Interviewer: How does an antibody grip a helical surface where greasy leucines and isoleucines lie among acids and amides? The target is an aspartyl-phosphate phosphatase Spo0E family protein from Rossellomorea.

Target: MITTRDTASEKVILHKISIKQKTMLRIGARYGLNDYRTVRISQELDKLITKYQELNIIKSAECPQR

Starting Fv, numbered sequentially along each chain: VH: QVQLQQSGAELVRPGASVTLSCKASGYTFTSGLMHWVKQTPVHGLEWIGTIIPSSGYAAYNQKFKGKAILTAGKSSSTAYMELRSLTSEDSAVYYCTGGYLGVEYWGQGTLVTVSA VL: DVVMTQTPLSLPVSLGDQASISCRSSQSLVINNVLMFLHWYLQKPGQSPNLLIYKATNRFSGVPDRFSGSGSGTDFTLKISRVEAEDLGVYFCSQTLHIPYTFGGGTKLEIK

Here is the predicted structure of the unmutated complex.
Amino acid sequence: MITTRDTASEKVILHKISIKQKTMLRIGARYGLNDYRTVRISQELDKLITKYQELNIIKSAECPQR
Amino acid sequence: QVQLQQSGAELVRPGASVTLSCKASGYTFTSGLMHWVKQTPVHGLEWIGTIIPSSGYAAYNQKFKGKAILTAGKSSSTAYMELRSLTSEDSAVYYCTGGYLGVEYWGQGTLVTVSA
Amino acid sequence: DVVMTQTPLSLPVSLGDQASISCRSSQSLVINNVLMFLHWYLQKPGQSPNLLIYKATNRFSGVPDRFSGSGSGTDFTLKISRVEAEDLGVYFCSQTLHIPYTFGGGTKLEIK
Repeated sequence: MITTRDTASEKVILHKISIKQKTMLRIGARYGLNDYRTVRISQELDKLITKYQELNIIKSAECPQR
Repeated sequence: QVQLQQSGAELVRPGASVTLSCKASGYTFTSGLMHWVKQTPVHGLEWIGTIIPSSGYAAYNQKFKGKAILTAGKSSSTAYMELRSLTSEDSAVYYCTGGYLGVEYWGQGTLVTVSA
Repeated sequence: DVVMTQTPLSLPVSLGDQASISCRSSQSLVINNVLMFLHWYLQKPGQSPNLLIYKATNRFSGVPDRFSGSGSGTDFTLKISRVEAEDLGVYFCSQTLHIPYTFGGGTKLEIK
């Protein structure tokens, strides 16, 4: 069962992703897609996306077997 | 160079259990995700489940709950999948796959043959 | 479960042809209007699948630029601009947004 805390965490992660995407578009438009600043922002975005996927796994997760 | 090295082929009898392993090298195992996938000619590629190596939490395809158990050894950078109560329908090639993006690297596959 | 429908099932080509493979999902694979959890793989004969395109449009490291991915929502396309012999095999799409994660049935690219 998904808890209220899990839903709030999803909303926070998606908000951070949205902000990072807007930043990446702005920096990309200013400096180009190959500029180191654009590349750095893209990598940070990928990390947030992976955190989002981890949250989805946790929501569906069972306890580790011992 | 990233590598997912899977354990060798298994020939097992119905009713037995087997544990497959997947050793990761060339990236930080605990920073990524590890999936297990079954491949047969009849059903194609089927996602079995995913483990988060850093925490040990695993999510499963409902089809494989009770059949597969996913674990990870953080210090050995190795993911494990136990297949229980084997039948001929469990005969397949099993892959581990994952990485930082969760989708980028695949092991070489482990053939499991269940034969009376 | 999200159903991933690939077409065609078999795609005979001559070397040098352009090839186009479709993947359609039963549910949207997009969040935040731009994040697409659709990936493309090639499984060459006797090998495990290898990642070609992730997040619908991003070529993975080492993948030739003749491969490109496009699409959004539920409709995605992989294109190969000039088919080479090393491109032959079975192509799969997959989605990693909705649990259970699912794969398309595959498209076999072969010489006619």

Designer: It has to cover the hydrocarbon while leaving polar groups a partner or access to water. Every structure and binding verdict here comes from computation, not experiment. Antibody residues carry a chain label, and all others are the target's.

Interviewer: What happens with heavy-chain L33T and I52A?

Designer: Heavy-chain L33 grazes Q53 and E54, while heavy-chain I52 rests on E54, I57 and I58. The variant is predicted to impair binding. No reliable pose emerges, so lost hydrophobic bulk is only a plausible explanation.

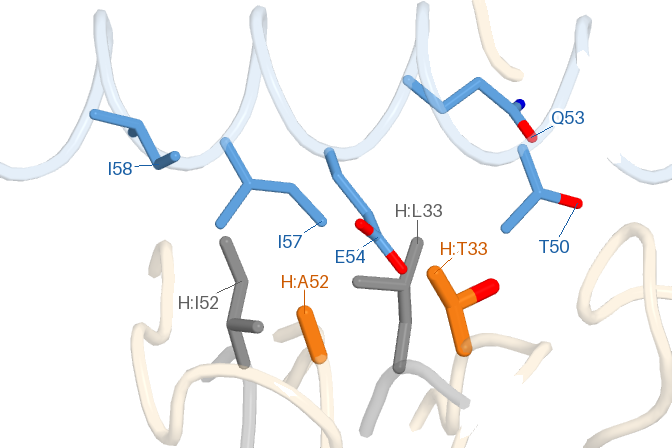
Heavy-chain L33T and I52A near Q53, E54, I57 and I58, with old side chains gray, new ones orange and target residues blue. Here and below, any dashes link polar atoms that lie close in one sampled model; the description keeps to bonds found in a majority of the models.

Interviewer: And heavy-chain L101V with E104Y?

Designer: The leucine touches D46, and the glutamate has no lasting partner. This is a predicted gain and becomes the working design. Valine contacts D46 and I49, its backbone hydrogen-bonding to T50 and Q53, while tyrosine hydrogen-bonds to D46. Removing a negative charge near that aspartate may also help.

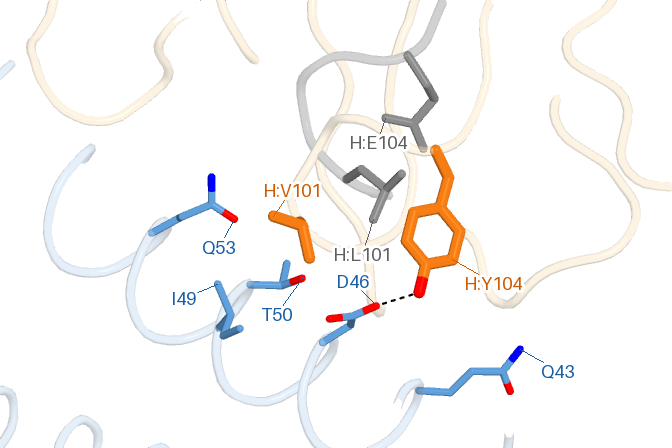
Heavy-chain L101V and E104Y beside D46, I49, T50 and Q53.

Interviewer: What about heavy-chain A59F and V101S?

Designer: The alanine brushes I57, and the valine makes the contacts just described. The calculation strongly disfavors the pair. Phenylalanine reaches I57, S60, A61 and Q65, but heavy-chain I52 loses I57 and I58, and serine keeps only the backbone bond to T50. The ring may displace its neighbors while serine uncovers I49.

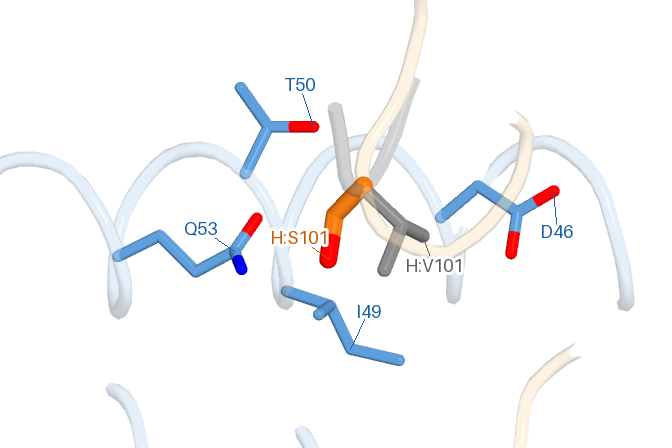
Heavy-chain V101S beside D46, I49, T50 and Q53.

Interviewer: How do light-chain N32L and L35I fare?

Designer: The asparagine hydrogen-bonds to the backbone of L14, and the leucine lies against I17 and I49. The variant is predicted to boost binding and is carried forward. The new leucine covers L14, I17 and S18, and isoleucine adds Q21. Covering this greasy patch probably outweighs the lost hydrogen bond.

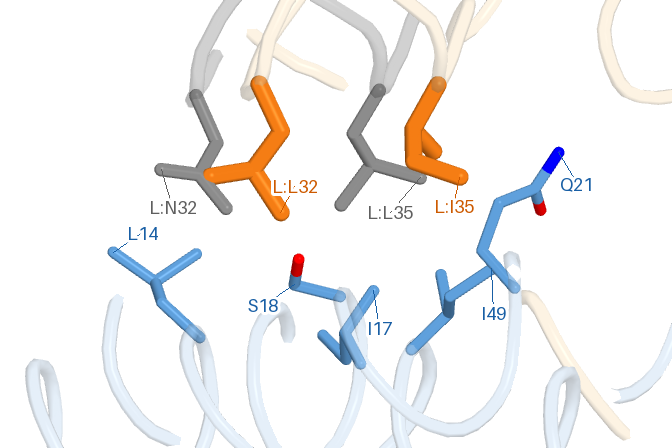
Light-chain N32L and L35I among L14, I17, S18, Q21 and I49.

Interviewer: Take heavy-chain I52V with light-chain V34F.

Designer: The isoleucine spans E54, I57 and I58, and the valine touches Q21. The score is essentially unchanged, so the working design stays. The shorter residue gives up I58 and the phenylalanine picks up I17, changes that may cancel.

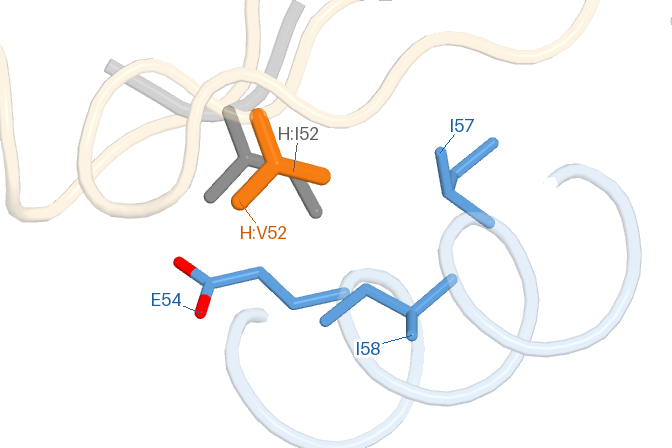
Heavy-chain I52V beside E54, I57 and I58.

Interviewer: What of light-chain F37W, K55R and L97I?

Designer: The phenylalanine sits on I49, Y52 and Q53. The lysine touches I49 and forms a salt bridge with D46, and the leucine skims Y52 and N56. The result is a large predicted loss. Tryptophan and arginine keep those partners, arginine adds L45, and isoleucine meets Y52. However, light-chain I35 loses I49 and heavy-chain V101 loses its bond to Q53, suggesting crowding.

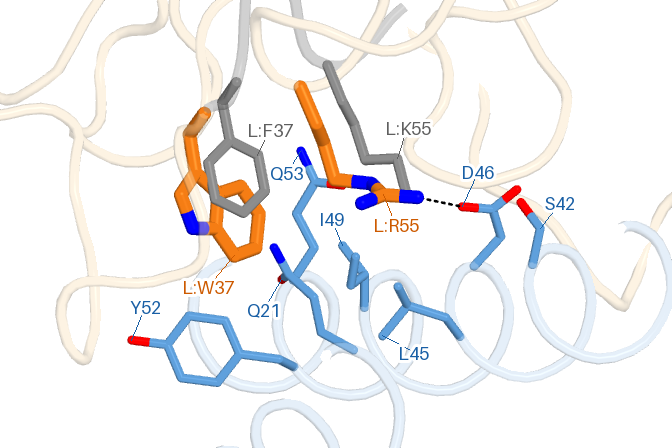
Light-chain F37W and K55R around D46, I49, Y52 and Q53.

Interviewer: And heavy-chain G32L, I52R and G102H?

Designer: The first glycine lies near T50 and E54, the second near Q53, and the isoleucine covers E54, I57 and I58. The variant is inferior by the score. Arginine forms a salt bridge with E54 but abandons both isoleucines, leucine finds no stable partner, and histidine only grazes D46. An exposed ion pair may be poor payment for lost hydrophobic cover.

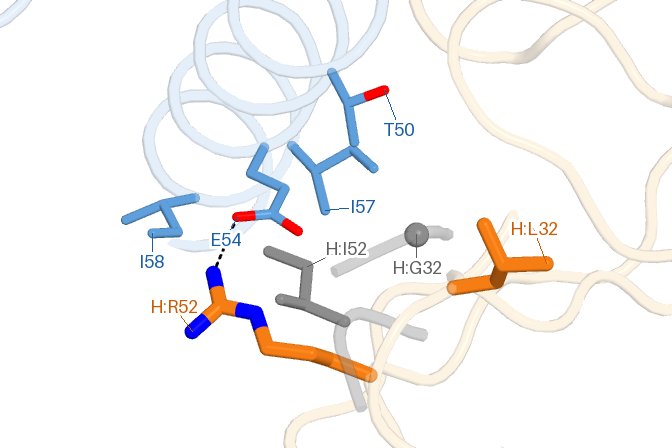
Heavy-chain G32L and I52R near T50, E54, I57 and I58.

Interviewer: Suppose heavy-chain L33I and Y104K join light-chain Y101T.

Designer: The leucine contacts T50, Q53 and I57. The heavy-chain tyrosine hydrogen-bonds to D46, and the light-chain one brushes I57. Predicted binding holds level, and the edits are set aside. Isoleucine settles on Q53 and E54, threonine makes no steady contact, and lysine pairs with D46, which seems to accept either kind of polar partner.

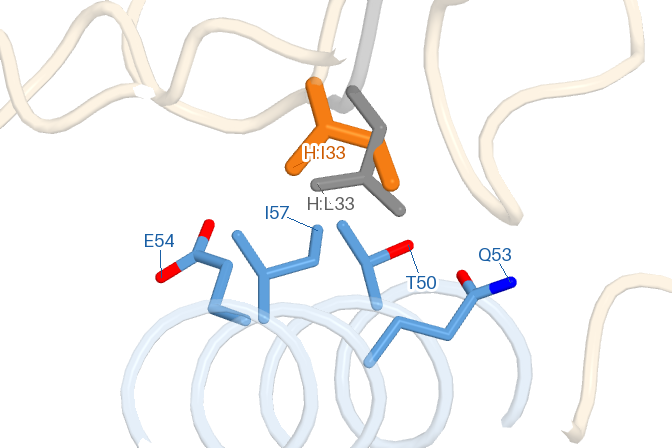
Heavy-chain L33I among T50, Q53, E54 and I57.

Interviewer: What do heavy-chain A59M and Y100R do?

Designer: The alanine lightly meets I57 and S60, and the tyrosine leans on K47. Together the edits are predicted to diminish binding. Methionine contacts I57, S60 and A61, but arginine finds no partner, and heavy-chain V101 loses I49 and its bond to T50. Repulsion from K47 or the methionine's bulk could be responsible.

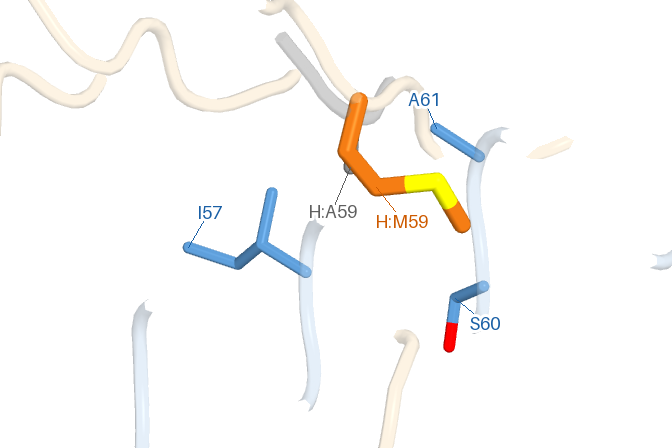
Heavy-chain A59M beside I57, S60 and A61.

Interviewer: And heavy-chain Y100W with light-chain I31L?

Designer: The tyrosine touches K47 and the isoleucine Y52. The calculation has no real preference, so neither edit is kept. Tryptophan adds Q43 and leucine adds L14, but these contacts may be too peripheral to matter.

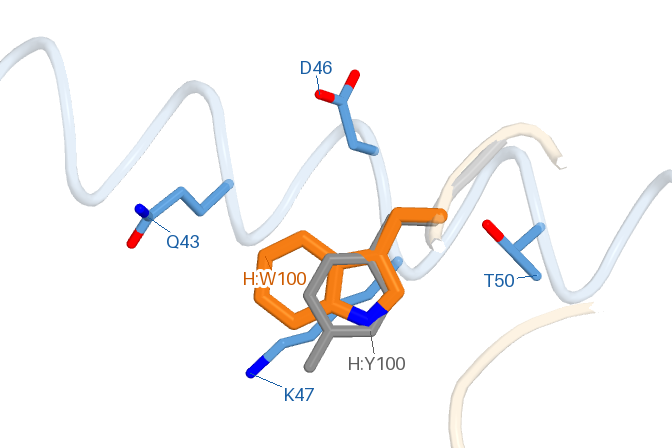
Heavy-chain Y100W near Q43, D46, K47 and T50.

Interviewer: How about heavy-chain T50S and light-chain I35M?

Designer: The antibody's threonine rests on I57, and its isoleucine bridges I17, Q21 and I49. This variant is disfavored by the calculation. Serine still touches I57, while methionine keeps I49 but trades I17 and Q21 for L45. A compact branched side chain probably ties the two helices together better.

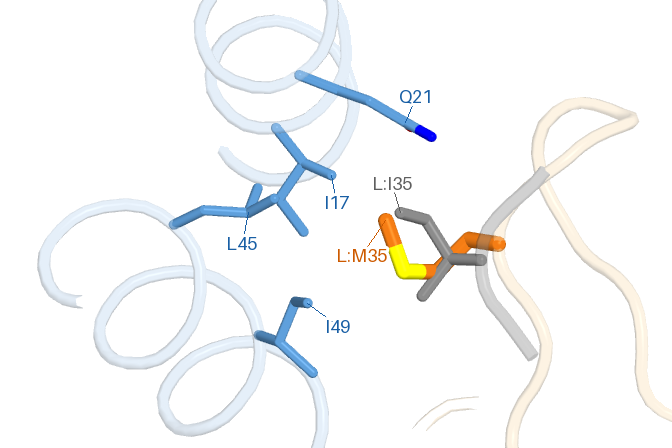
Light-chain I35M among I17, Q21, L45 and I49.

Interviewer: What comes of heavy-chain G32D and S54L?

Designer: The glycine is just within reach of T50 and E54, and the serine of E54. There is no clear predicted gain or loss, and the working design stands. Aspartate only brushes T50 and leucine engages nothing consistently, so both likely face mostly water.

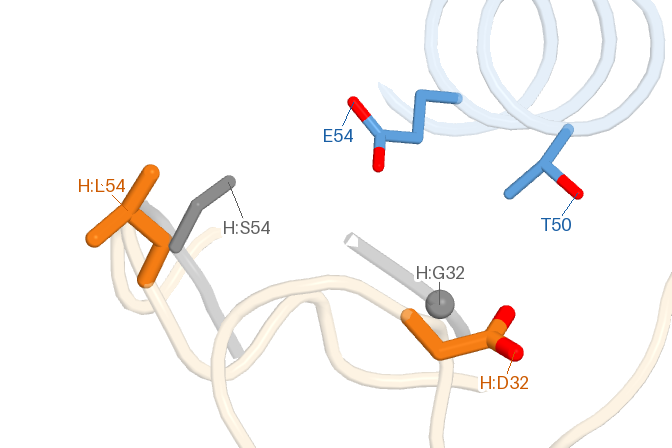
Heavy-chain G32D and S54L near T50 and E54.

Interviewer: Consider heavy-chain Y100G and V103M with light-chain I99L.

Designer: The tyrosine lies on K47, the valine has no steady contact, and the isoleucine touches I57 and S60. The variant is superior by the score and becomes the working design. Glycine skims T50 and Q53, methionine stays off the target, and leucine keeps only I57. These contacts do not explain the result, though glycine might let its loop relax.

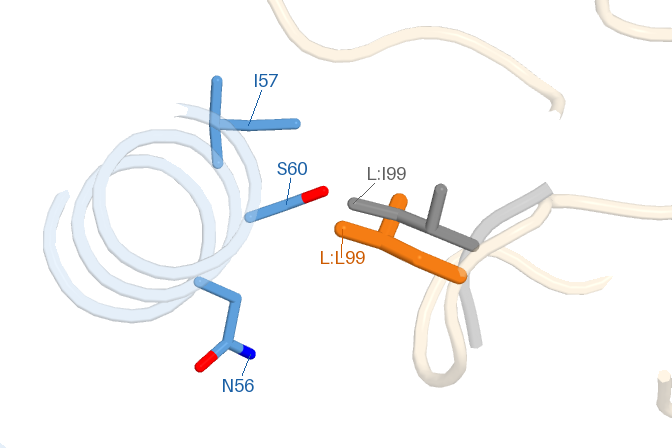
Light-chain I99L beside N56, I57 and S60.

Interviewer: And light-chain N33G with T96S?

Designer: The asparagine has no regular partner, while the threonine hydrogen-bonds to Q53 through both backbone and side chain. The score stays about even, and the pair is dropped. Glycine remains unengaged and serine preserves both bonds, so the threonine's methyl appears dispensable.

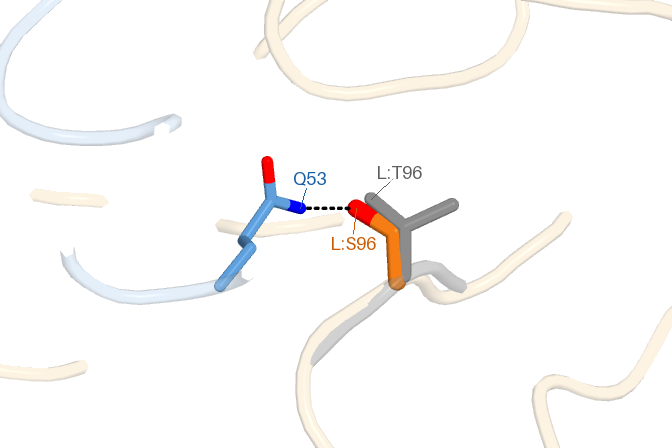
Light-chain T96S beside Q53.

Interviewer: What about light-chain V34T and F37L?

Designer: The valine contacts Q21, and the phenylalanine I49 and Q53. Predicted binding is much the same, so the working design is unchanged. Threonine loosens on Q21 and leucine retains only I49, perhaps the contact that matters more.

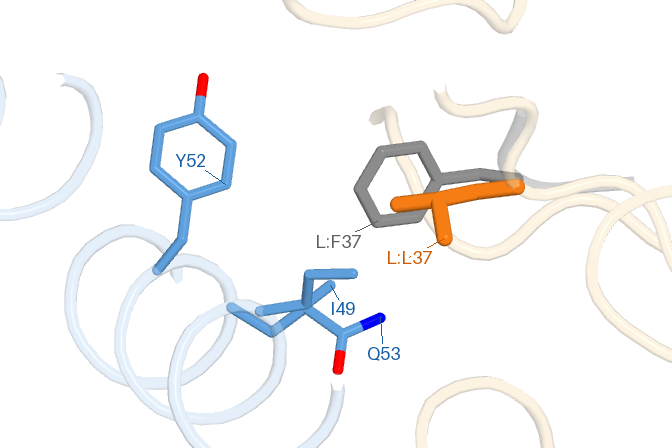
Light-chain F37L near I49, Y52 and Q53.

Interviewer: And light-chain L99Y with Y101I?

Designer: The leucine sits against I57, and the tyrosine grazes Q53 and I57. The pair is predicted to impair binding. The new tyrosine spreads across N56, I57 and S60, while isoleucine has no lasting contact. Heavy-chain I52 loses I57 and I58, and heavy-chain A59 loses I57, so the ring may be shifting the helix away from them.

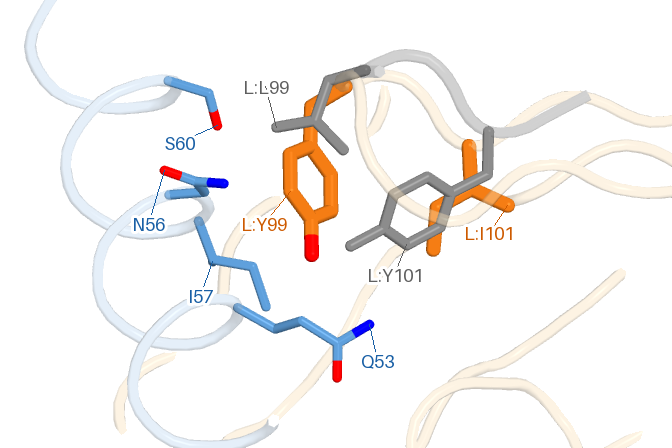
Light-chain L99Y and Y101I around Q53, N56, I57 and S60.

Interviewer: Which design comes out best?

Designer: The one carrying heavy-chain Y100G, L101V, V103M and E104Y with light-chain N32L, L35I and I99L. It is far superior to the start by the score, and its predicted interface is confident.

Final design: VH: QVQLQQSGAELVRPGASVTLSCKASGYTFTSGLMHWVKQTPVHGLEWIGTIIPSSGYAAYNQKFKGKAILTAGKSSSTAYMELRSLTSEDSAVYYCTGGGVGMYYWGQGTLVTVSA VL: DVVMTQTPLSLPVSLGDQASISCRSSQSLVILNVIMFLHWYLQKPGQSPNLLIYKATNRFSGVPDRFSGSGSGTDFTLKISRVEAEDLGVYFCSQTLHLPYTFGGGTKLEIK

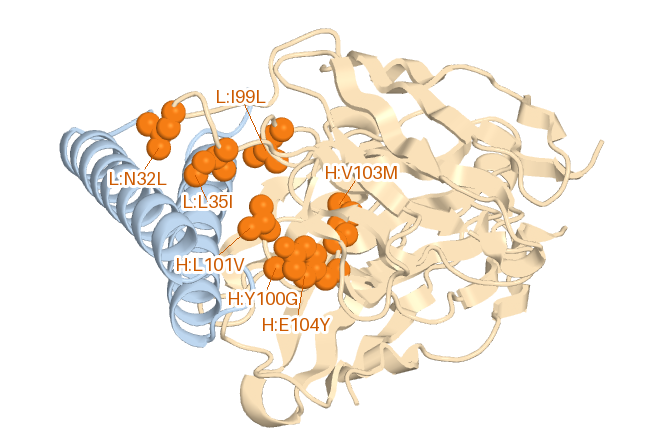
The whole final complex, with the target pale blue, the antibody pale orange and the changed side chains as orange spheres.

Interviewer: So what does this target want from a binder?

Designer: The edits came in groups, so credit is shared, but the predictions favor moderately sized hydrophobic side chains on three patches. Heavy-chain I52 and light-chain L99 cover the I57 region, helped by heavy-chain T50 and Y57. Heavy-chain V101 and light-chain I35 and F37 cover I49, and light-chain L32 covers I17.

Between these patches, the predictions favor polar partners: light-chain K55 for D46, tyrosine or lysine at heavy-chain 104, and a small hydroxyl at light-chain 96 for Q53.

They lean against enlarging heavy-chain A59, putting bigger rings at light-chain 37 or 99, placing methionine at light-chain 35, and using alanine or arginine at heavy-chain 52 or serine at heavy-chain 101. Above all, they disfavor new contacts that cost neighboring residues their hold on I49, I57 or I58.